Engineer: The target is S-adenosylmethionine decarboxylase proenzyme: MTNALGRHVLLEFYGCPPETLTSTDYVEDVLVGAARVSNAHIVNHLFHQFLPYGVSGVVVIEESHYTIHTWPEHGYAAIDLFTCSDDVDVEVAIQYLKDHFKPSKIEKVEVDRGVNFKLEAV

The starting nanobody is: QVQLVESGGGSVQAGGSLRLSCAASGQTSSVIRYGWFRQAPGKEREGVAALRLLSGLTYYADSVKGRFTVSLDNAKNTVYLQMNSLKPEDTALYYCAATTLPGGRSLDPNGYNYWGQGTQVTVSA

Here is the predicted structure of the unmutated complex.
């Protein structure tokens, strides 16, 4: 029996070619694309271009949200994939992100969110 | 390498419609974005519409929103620009463009590395 409301996957992408992390247009395209191919249902999205470069963005999905922040100067991206639905295939999203940001190394941490909710019902 | 050939241009009265086609060939599986651009006499080339293939998102210049629609037929590797409610100010040489590179803005011509030769659209009052 699961007592978690959602599944939160935190990704560390190292060694990404800087050109994949620099432009809001491409970073948005990839993260929205990851949501689409993972069967998430997009509600809205917002991406901000930093100077001199770097991108922060969010894709709001009916199942929760995907977020990203890039450091092209370090070849690094921090990515959050959060979903409350088993119908969202997070592993497909991760592979899609790997294919288009091309990290040489990744680290993944999964966190259950909304745990112990039923324990507080008394 | 990607080759692009536009067609469907012509003359039309204001309020009319035209559909431009852009046949893509070569290494089209590497294309991540298609765009339509236009250049009127004495003006700089400007972005009209773009289709981002990774996300399926589309972008339009403010001057054409609600009137123009970009689409892709994957089976034919053909990009379309449906132009409705045409105005004399839409008169221009229209170019299809593609890119395989992650950089650049969707409506910025500098973000595209493959270009067609253009097709003329003339809208009379």
């Amino acid at each position: 029996m699961t007592n978690a409301l959602g599944r939160h996957v935190l990704l560390e992408f190292y060694g990404c070619p800087p050109e994949t992390l620099t432009s809001t247009d491409y970073v948005e395209d990839v993260l929205v694309g990851a949501a689409r191919v993972s069967n998430a249902h997009i509600v809205n999205h917002l991406f901000h271009q930093f100077l001199p470069y770097g991108v922060s963005g969010v894709v709001v999905i009916e199942e929760s949200h995907y977020t990203i922040h890039t450091w092209p100067e370090h070849g690094y991206a921090a990515i959050d994939l959060f979903t409350c639905s088993d119908d969202v295939d997070v592993e497909v999203a991760i592979q899609y992100l790997k294919d288009h940001f091309k990290p040489s190394k990744i680290e993944k941490v999964e966190v259950d969110r909304g745990v112990n909710f039923k324990l507080e019902a008394v | 390498q990607v080759q692009l050939v536009e067609s469907g241009g012509g003359s039309v009265q204001a309020g009319g419609s035209l559909r431009l086609s852009c046949a893509a060939s070569g290494q089209t599986s590497s294309v991540i974005r298609y765009g339509w651009f236009r250049q009127a006499p004495g003006k700089e080339r400007e972005g009209v519409a773009a289709l981002r293939l990774l996300s399926g998102l589309t972008y339009y210049a403010d001057s054409v929103k609600g009137r123009f629609t970009v689409s892709l037929d994957n089976a034919k590797n053909t990009v379309y620009l449906q132009m409705n409610s045409l105005k004399p100010e839409d008169t221009a040489l229209y170019y299809c463009a593609a890119t395989t590179l992650p950089g650049g803005r969707s409506l910025d011509p500098n973000g595209y590395n493959y270009w067609g030769q253009g097709t003329q659209v003339t809208v009379s009052a």

How does it sit?

Analyst: It lies against a largely helical, acidic patch. Its CDR2 meets target Asp25, Glu28 and Asp29, along with the less polar Tyr26 and Val32. CDR3 reaches target Glu19, Ser23, Asp25 and Tyr26, and CDR1 also touches Tyr26. Numbering is sequential along each chain and follows no antibody scheme. All structures and outcomes here are computed predictions, and real binding may differ.

Engineer: What does p.Leu54Tyr do?

Analyst: Binder Leu54, in CDR2, rests against target Tyr26, Asp29 and His100, while its backbone hydrogen-bonds to Arg36 and Tyr96. With tyrosine, predicted binding is far weaker, so the starting design remains the parent. No reliable pose emerges, perhaps because the site cannot accommodate a longer, rigid ring.

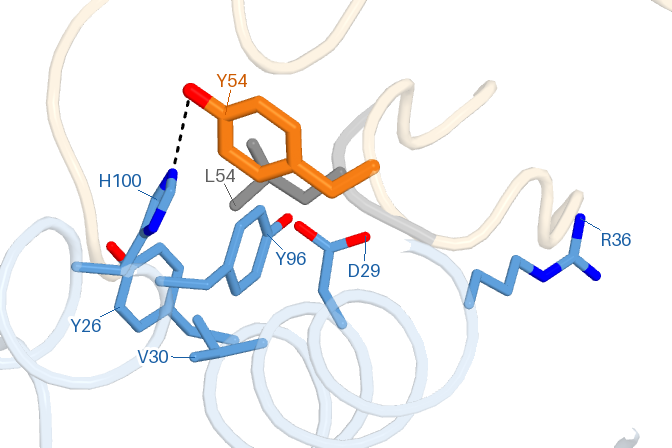
The p.Leu54Tyr edit, with the old side chain gray, the new one orange and target residues, including Tyr26, Asp29 and His100, blue. Here and below, any dashes link polar atoms that lie close in one sampled model; some don't hold up in repeat predictions, and the text doesn't count them.

Engineer: And p.Pro102Thr?

Analyst: Binder Pro102, in CDR3, touches target Glu19 and Tyr26. This design ranks higher and becomes the parent. Threonine keeps the Tyr26 contact and hydrogen-bonds to the Glu19 backbone. Proline cannot donate a hydrogen bond, which plausibly explains the gain.

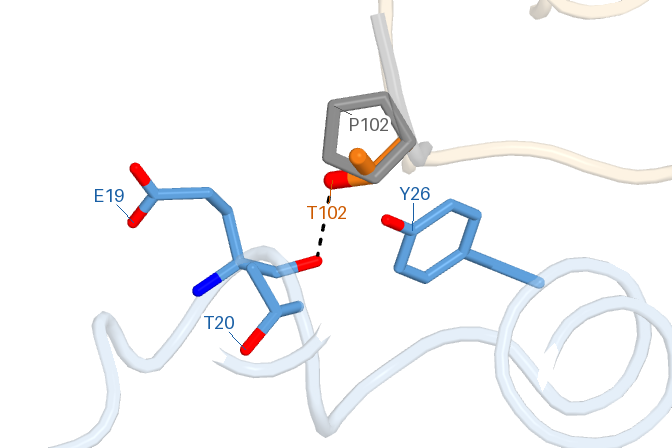
The p.Pro102Thr edit beside target Glu19, Thr20 and Tyr26.

Engineer: What about p.Arg52Asn with p.Ser106Ala?

Analyst: Arg52 in CDR2 forms salt bridges with target Asp25 and Glu28, bonds to the Asp25 backbone and touches Asp29. Ser106 in CDR3 hydrogen-bonds to Asp25 through both side chain and backbone. Predicted binding is about the same, and the parent stays. Asn52 still touches target Asp29, and Ala106 keeps its backbone bond. The lost interactions may be worth little overall, since polar groups must give up water to pair.

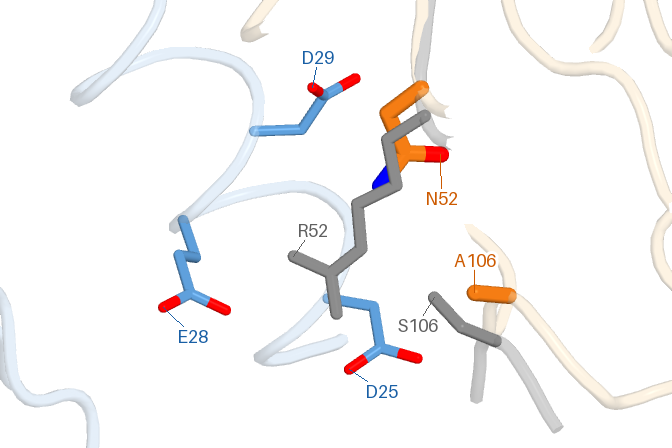
The p.Arg52Asn and p.Ser106Ala edits near target Asp25, Glu28 and Asp29.

Engineer: How do p.Leu54Met, p.Leu57Tyr and p.Arg105Lys fare together?

Analyst: Binder Leu54 sits among target Tyr26, Asp29 and His100. Leu57, also in CDR2, lies on target Glu28, Val32 and His45, and Arg105 in CDR3 pairs with target Asp25. The design is far inferior by the score and is dropped. Its placement is uncertain. Lysine preserves the charge, so reshaping the leucines seems the likelier cause, though no edit is isolated.

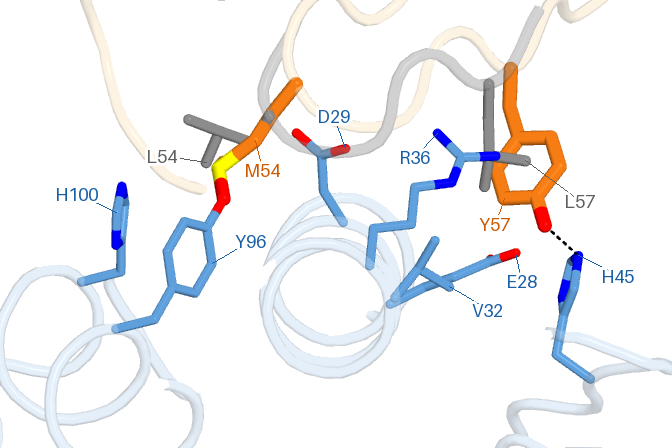
The p.Leu54Met and p.Leu57Tyr edits with target Asp29, Val32, His45 and His100.

Engineer: What happens with p.Ile32Tyr and p.Arg52Phe?

Analyst: Binder Ile32, in CDR1, touches target Tyr26, and binder Arg52 has its salt bridges to Asp25 and Glu28. The pair is expected to enhance affinity, and both edits carry forward. Phe52 lies against target Asp25 and Asp29, while Tyr32 finds no steady partner. Nearby, binder Tyr59 and Ser106 settle against target Asp25, though Leu57 loses target His45, and Leu54 and Thr102 lose hydrogen bonds. A flat ring may cover this helix surface well, but the credit cannot be divided between the edits.

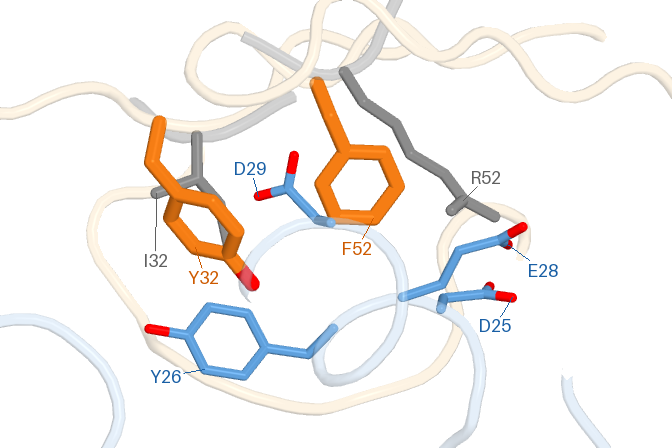
The p.Arg52Phe and p.Ile32Tyr edits beside target Asp25, Tyr26, Glu28 and Asp29.

Engineer: And p.Ser30Asp, p.Gly103Ile and p.Leu107Phe?

Analyst: Ser30 in CDR1 has no lasting contact. In CDR3, Gly103 grazes target Glu19 and Tyr26, and Leu107 grazes target Asp25. Predicted binding is stronger, making this the parent. Ile103 now leans on target Glu19, while Asp30 and Phe107 have no stable partners. Binder Arg33 gains a salt bridge to target Asp25, and Leu54 gains contact with target Val30 and a backbone bond to Asp29, although some packing against Asp25 and Tyr96 goes. Isoleucine's added surface or a shift in the loops could be responsible.

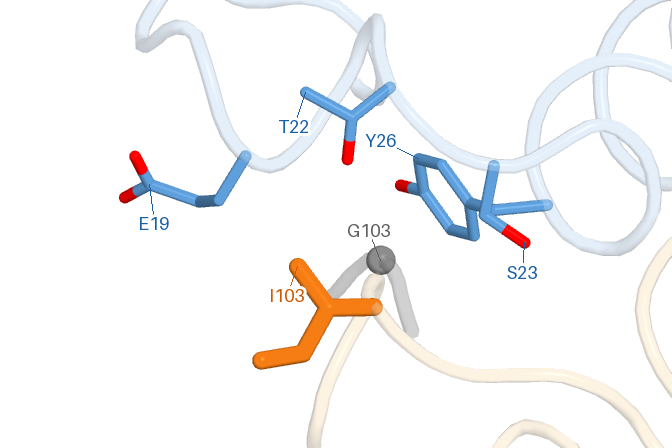
The p.Gly103Ile edit near target Glu19, Thr22, Ser23 and Tyr26.

Engineer: What of p.Leu53Val, p.Arg105Ser and p.Ser106Ala?

Analyst: Leu53 in CDR2 brushes target Asp29. Binder Arg105 now only skims target Ser23, Asp25 and Gln49, and Ser106 bonds to Asp25. The design ranks far lower and is set aside. It has no dependable pose. Alanine at 106 is tolerated alongside Asn52 in an earlier parent, so the missing hydroxyl may not be the whole explanation.

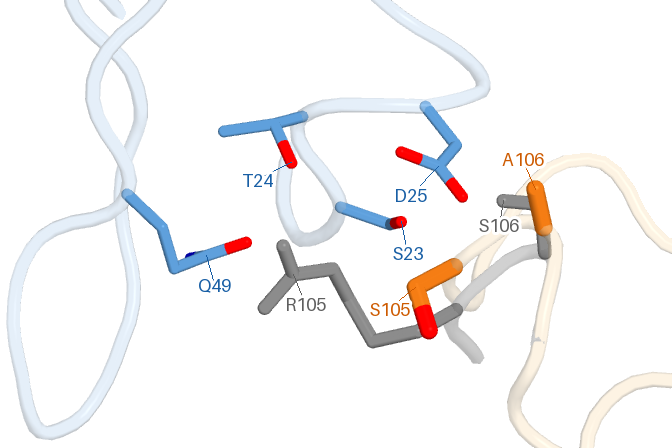
The p.Arg105Ser and p.Ser106Ala edits, overlaid on the parent's pose, with target Ser23, Asp25 and Gln49.

Engineer: How about p.Phe52Arg with p.Ser55Thr?

Analyst: Binder Phe52 covers target Asp25 and Asp29. Ser55 in CDR2 fits against target Asp29 and Val32, bonding to Asp29 through its hydroxyl and to Asp29 and Arg36 through its backbone. These edits are expected to reduce affinity greatly, and neither is kept. Arg52 nevertheless forms salt bridges with target Asp25, Glu28 and Asp29, and binder Tyr32 gains hydrogen bonds. Meanwhile, Thr55 and Leu54 lose backbone bonds, and Thr55 and Leu57 lose target Val32. Threonine's extra methyl may unseat CDR2, at a cost the charge pairs cannot repay.

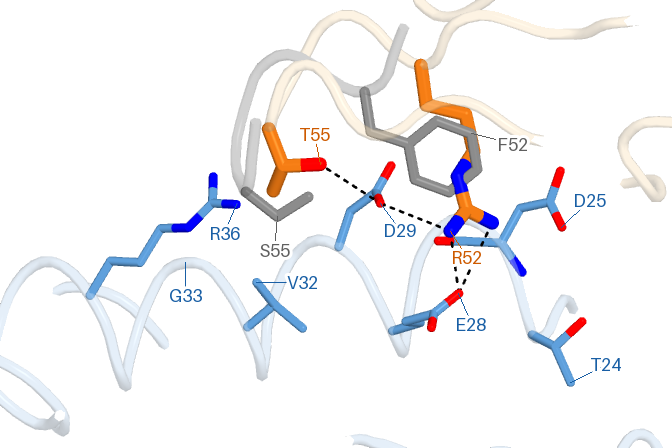
The p.Ser55Thr and p.Phe52Arg edits among target Asp25, Glu28, Asp29, Val32 and Arg36.

Engineer: What do p.Leu57Phe and p.Thr102Lys give?

Analyst: In this parent, binder Leu57 contacts target Glu28, Val32 and His45. Binder Thr102 bonds to the target's Glu19 backbone and touches Thr20 and Tyr26. Predicted binding is much weaker, so the parent stands. The complex cannot be placed with confidence, and either larger side chain might crowd its site.

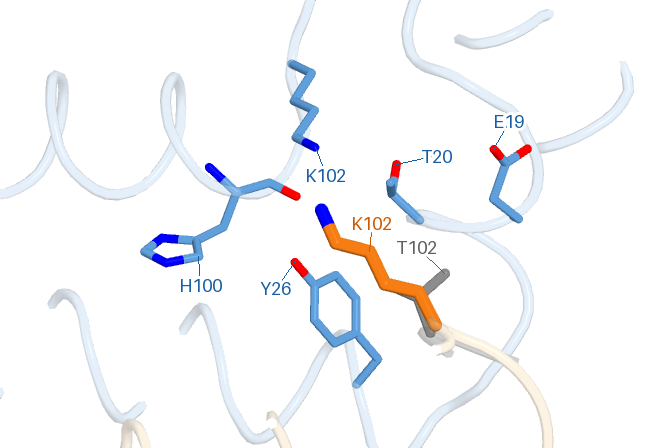
The p.Thr102Lys edit, overlaid on the parent's pose, near target Glu19, Thr20 and Tyr26.

Engineer: And p.Leu54Tyr combined with p.Gly104Ser and p.Arg105Tyr?

Analyst: Binder Leu54 nestles among target Tyr26, Asp29, Val30 and His100. In CDR3, the Gly104 backbone bonds to target Ser23, and Arg105 makes only glancing contacts. This design ranks far below the parent and is discarded. No convincing pose appears. Tyr54 is the natural suspect, given its effect alone.

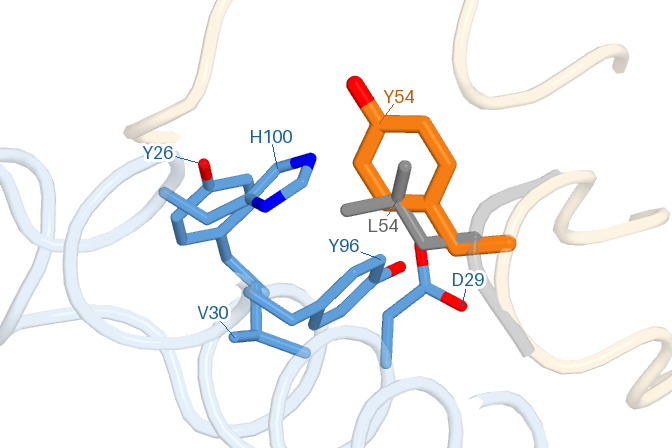
The p.Leu54Tyr edit with target Tyr26, Asp29, Val30, Tyr96 and His100.

Engineer: What does p.Leu57Arg do by itself?

Analyst: Binder Leu57 spans target Glu28, Val32 and His45. Arginine is far inferior by the score, so leucine stays. Arg57 still touches Val32 and His45 and adds a hydrogen bond to His45, but it loses Glu28 and forms no salt bridge. The patch probably prefers a compact nonpolar group to a flexible, charged one.

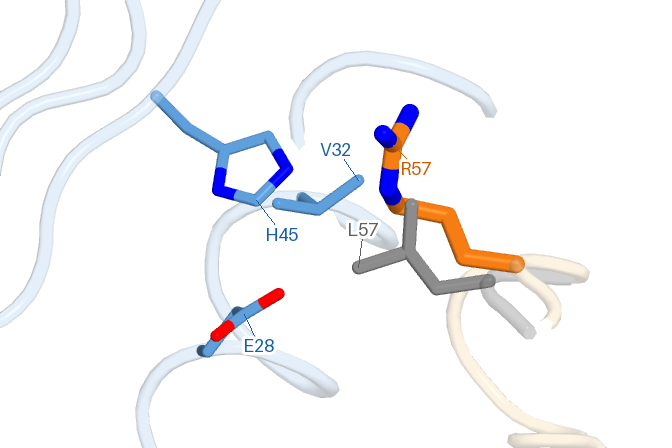
The p.Leu57Arg edit beside target Glu28, Val32 and His45.

Engineer: What about p.Ser55Asp and p.Tyr59Pro?

Analyst: Binder Ser55 bonds to target Asp29 and Arg36, and Tyr59, also in CDR2, bonds to target Glu28. The pair is expected to reduce affinity sharply and is not adopted. Without a trustworthy pose, I can only infer that aspartate repels target Asp29, or that proline, which lacks tyrosine's hydroxyl, also distorts the binder's backbone.

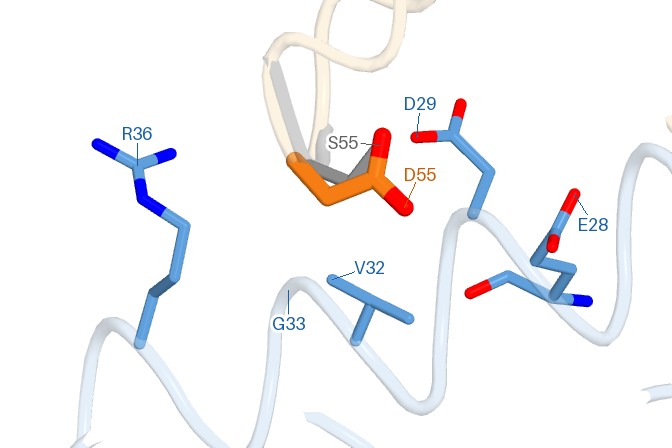
The p.Ser55Asp edit, overlaid on the parent's pose, near target Asp29, Val32 and Arg36.

Engineer: How do p.Ile103Gln, p.Gly104Ser and p.Arg105Ser compare?

Analyst: Binder Ile103 leans on target Glu19, Gly104 bonds to target Ser23, and Arg105 skims the surface around Asp25. The design ranks lower, leaving the parent in place. Gln103 keeps the Glu19 contact, Ser104 keeps the backbone bond and Ser105 brushes Asp25, so the contacts do not explain the decline.

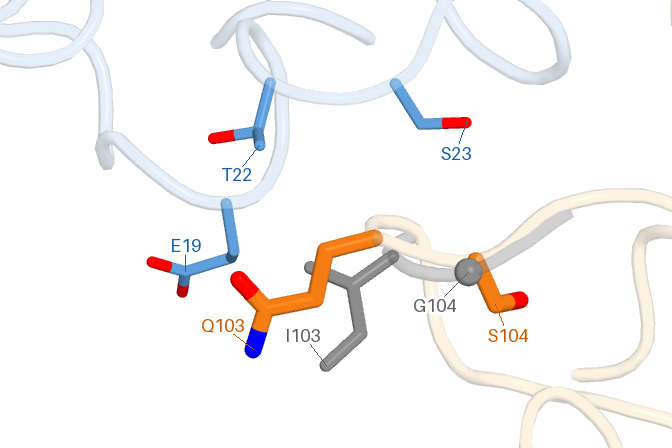
The p.Ile103Gln and p.Gly104Ser edits with target Glu19, Thr22 and Ser23.

Engineer: And p.Ser55Tyr alone?

Analyst: Binder Ser55 sits against target Asp29 and Val32, with hydrogen bonds to Asp29 and Arg36. Predicted binding becomes far weaker, and serine is retained. The design finds no clear placement. A bulky ring probably cannot fit where the loop's backbone comes so close to the helix.

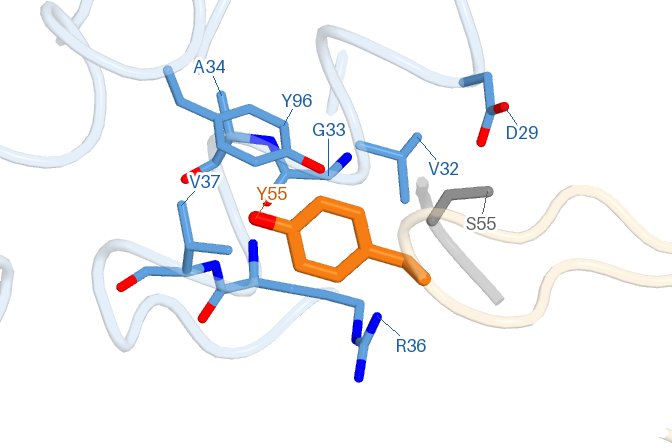
The p.Ser55Tyr edit, overlaid on the parent's pose, among target Asp29, Val32, Gly33 and Arg36.

Engineer: What follows from p.Leu53Ile, p.Leu54Tyr and p.Thr102Arg?

Analyst: Binder Leu53 grazes target Asp29, Leu54 occupies the site by target Tyr26 and His100, and Thr102 bonds to target Glu19. By the score this design is much inferior, and it is dropped. Its pose is unresolved. The result fits the other Tyr54 designs, though the accompanying edits may contribute.

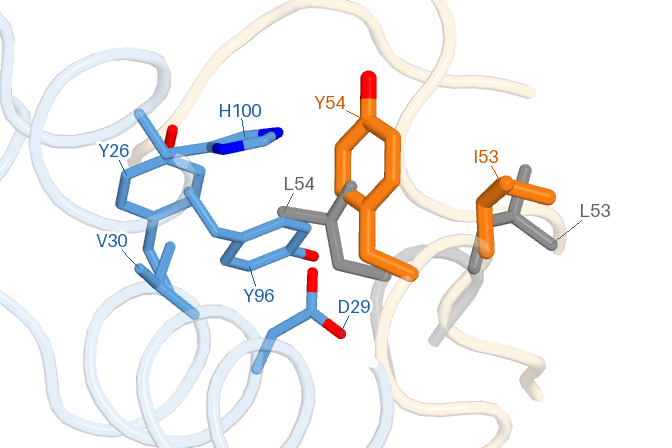
The p.Leu54Tyr and p.Leu53Ile edits near target Tyr26, Asp29, Val30 and His100.

Engineer: What about p.Thr102Gly with p.Ser106Ala?

Analyst: Binder Thr102 contacts target Glu19, Thr20 and Tyr26, while Ser106 bonds to target Asp25. The design ranks far lower, so both parent residues stay. No firm pose is predicted. Removing both hydroxyls while adding glycine's flexibility may loosen CDR3.

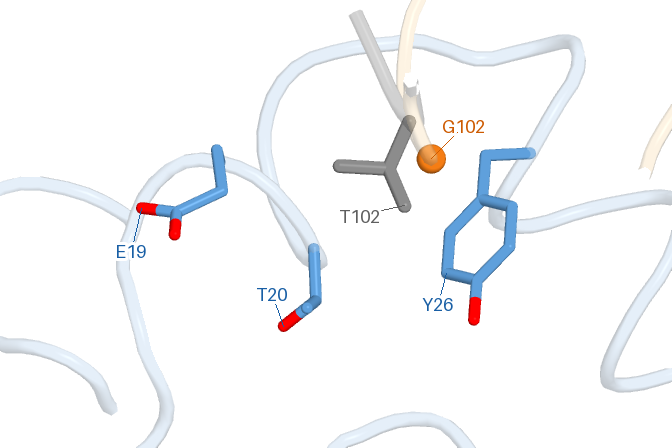
The p.Thr102Gly edit, overlaid on the parent's pose, beside target Glu19, Thr20 and Tyr26.

Engineer: And p.Leu57His with p.Arg105Asn?

Analyst: Binder Leu57 rests on target Glu28, Val32 and His45, and Arg105 lightly meets target Ser23, Asp25 and Gln49. Predicted binding is much weaker, and the parent is unchanged. The placement is unreliable. A polar ring may replace leucine poorly, though losing a positive charge near this acidic surface could also matter.

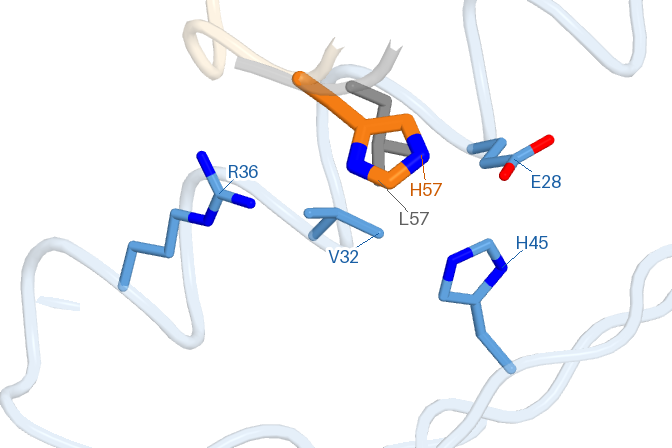
The p.Leu57His edit with target Glu28, Val32, Arg36 and His45.

Engineer: Which design is best overall?

Analyst: The one carrying p.Ser30Asp, p.Ile32Tyr, p.Arg52Phe, p.Pro102Thr, p.Gly103Ile and p.Leu107Phe. It ranks far higher than the start and has a confidently predicted interface, in which binder Tyr32 touches target Tyr26.

Its sequence is: QVQLVESGGGSVQAGGSLRLSCAASGQTSDVYRYGWFRQAPGKEREGVAALFLLSGLTYYADSVKGRFTVSLDNAKNTVYLQMNSLKPEDTALYYCAATTLTIGRSFDPNGYNYWGQGTQVTVSA

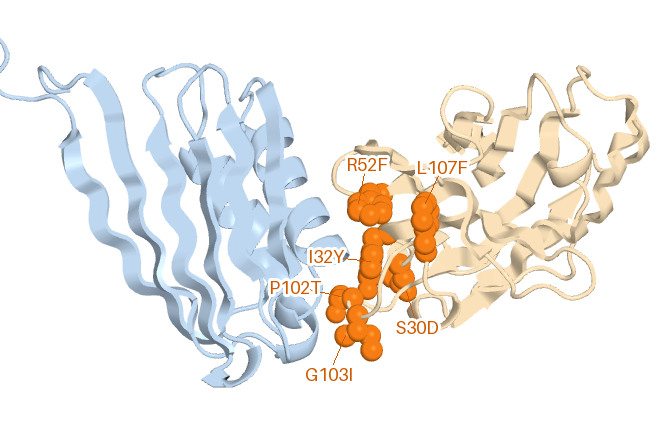
The whole final complex, with the target pale blue, the binder pale orange and side chains that differ from the start as orange spheres.

Engineer: What does this target want from a binder?

Analyst: The predictions favor a closely fitting CDR2. That means leucine at 54 against target Tyr26, Val30 and His100, a small serine at 55 bonding to target Asp29 and Arg36, and leucine at 57 over target Val32 and His45. Binder Tyr59 adds a bond to target Glu28, and aromatic residues at 32 and 52 are favored as a pair.

In CDR3, they favor threonine at 102, within reach of the target's Glu19 backbone. Binder Ile103, Gly104 and Ser106 hold target Glu19, Ser23 and Asp25 respectively, though their separate contributions are unknown.

They argue against tyrosine at 54 or 55 and arginine at 57. Combinations that put rings at 57, put long basic residues or glycine at 102, or replace Arg105 also rank lower, with the blame less certain. Although the surface is acidic, extra salt bridges do not ensure stronger predicted binding, and snug packing with intact backbone hydrogen bonds appears to matter more.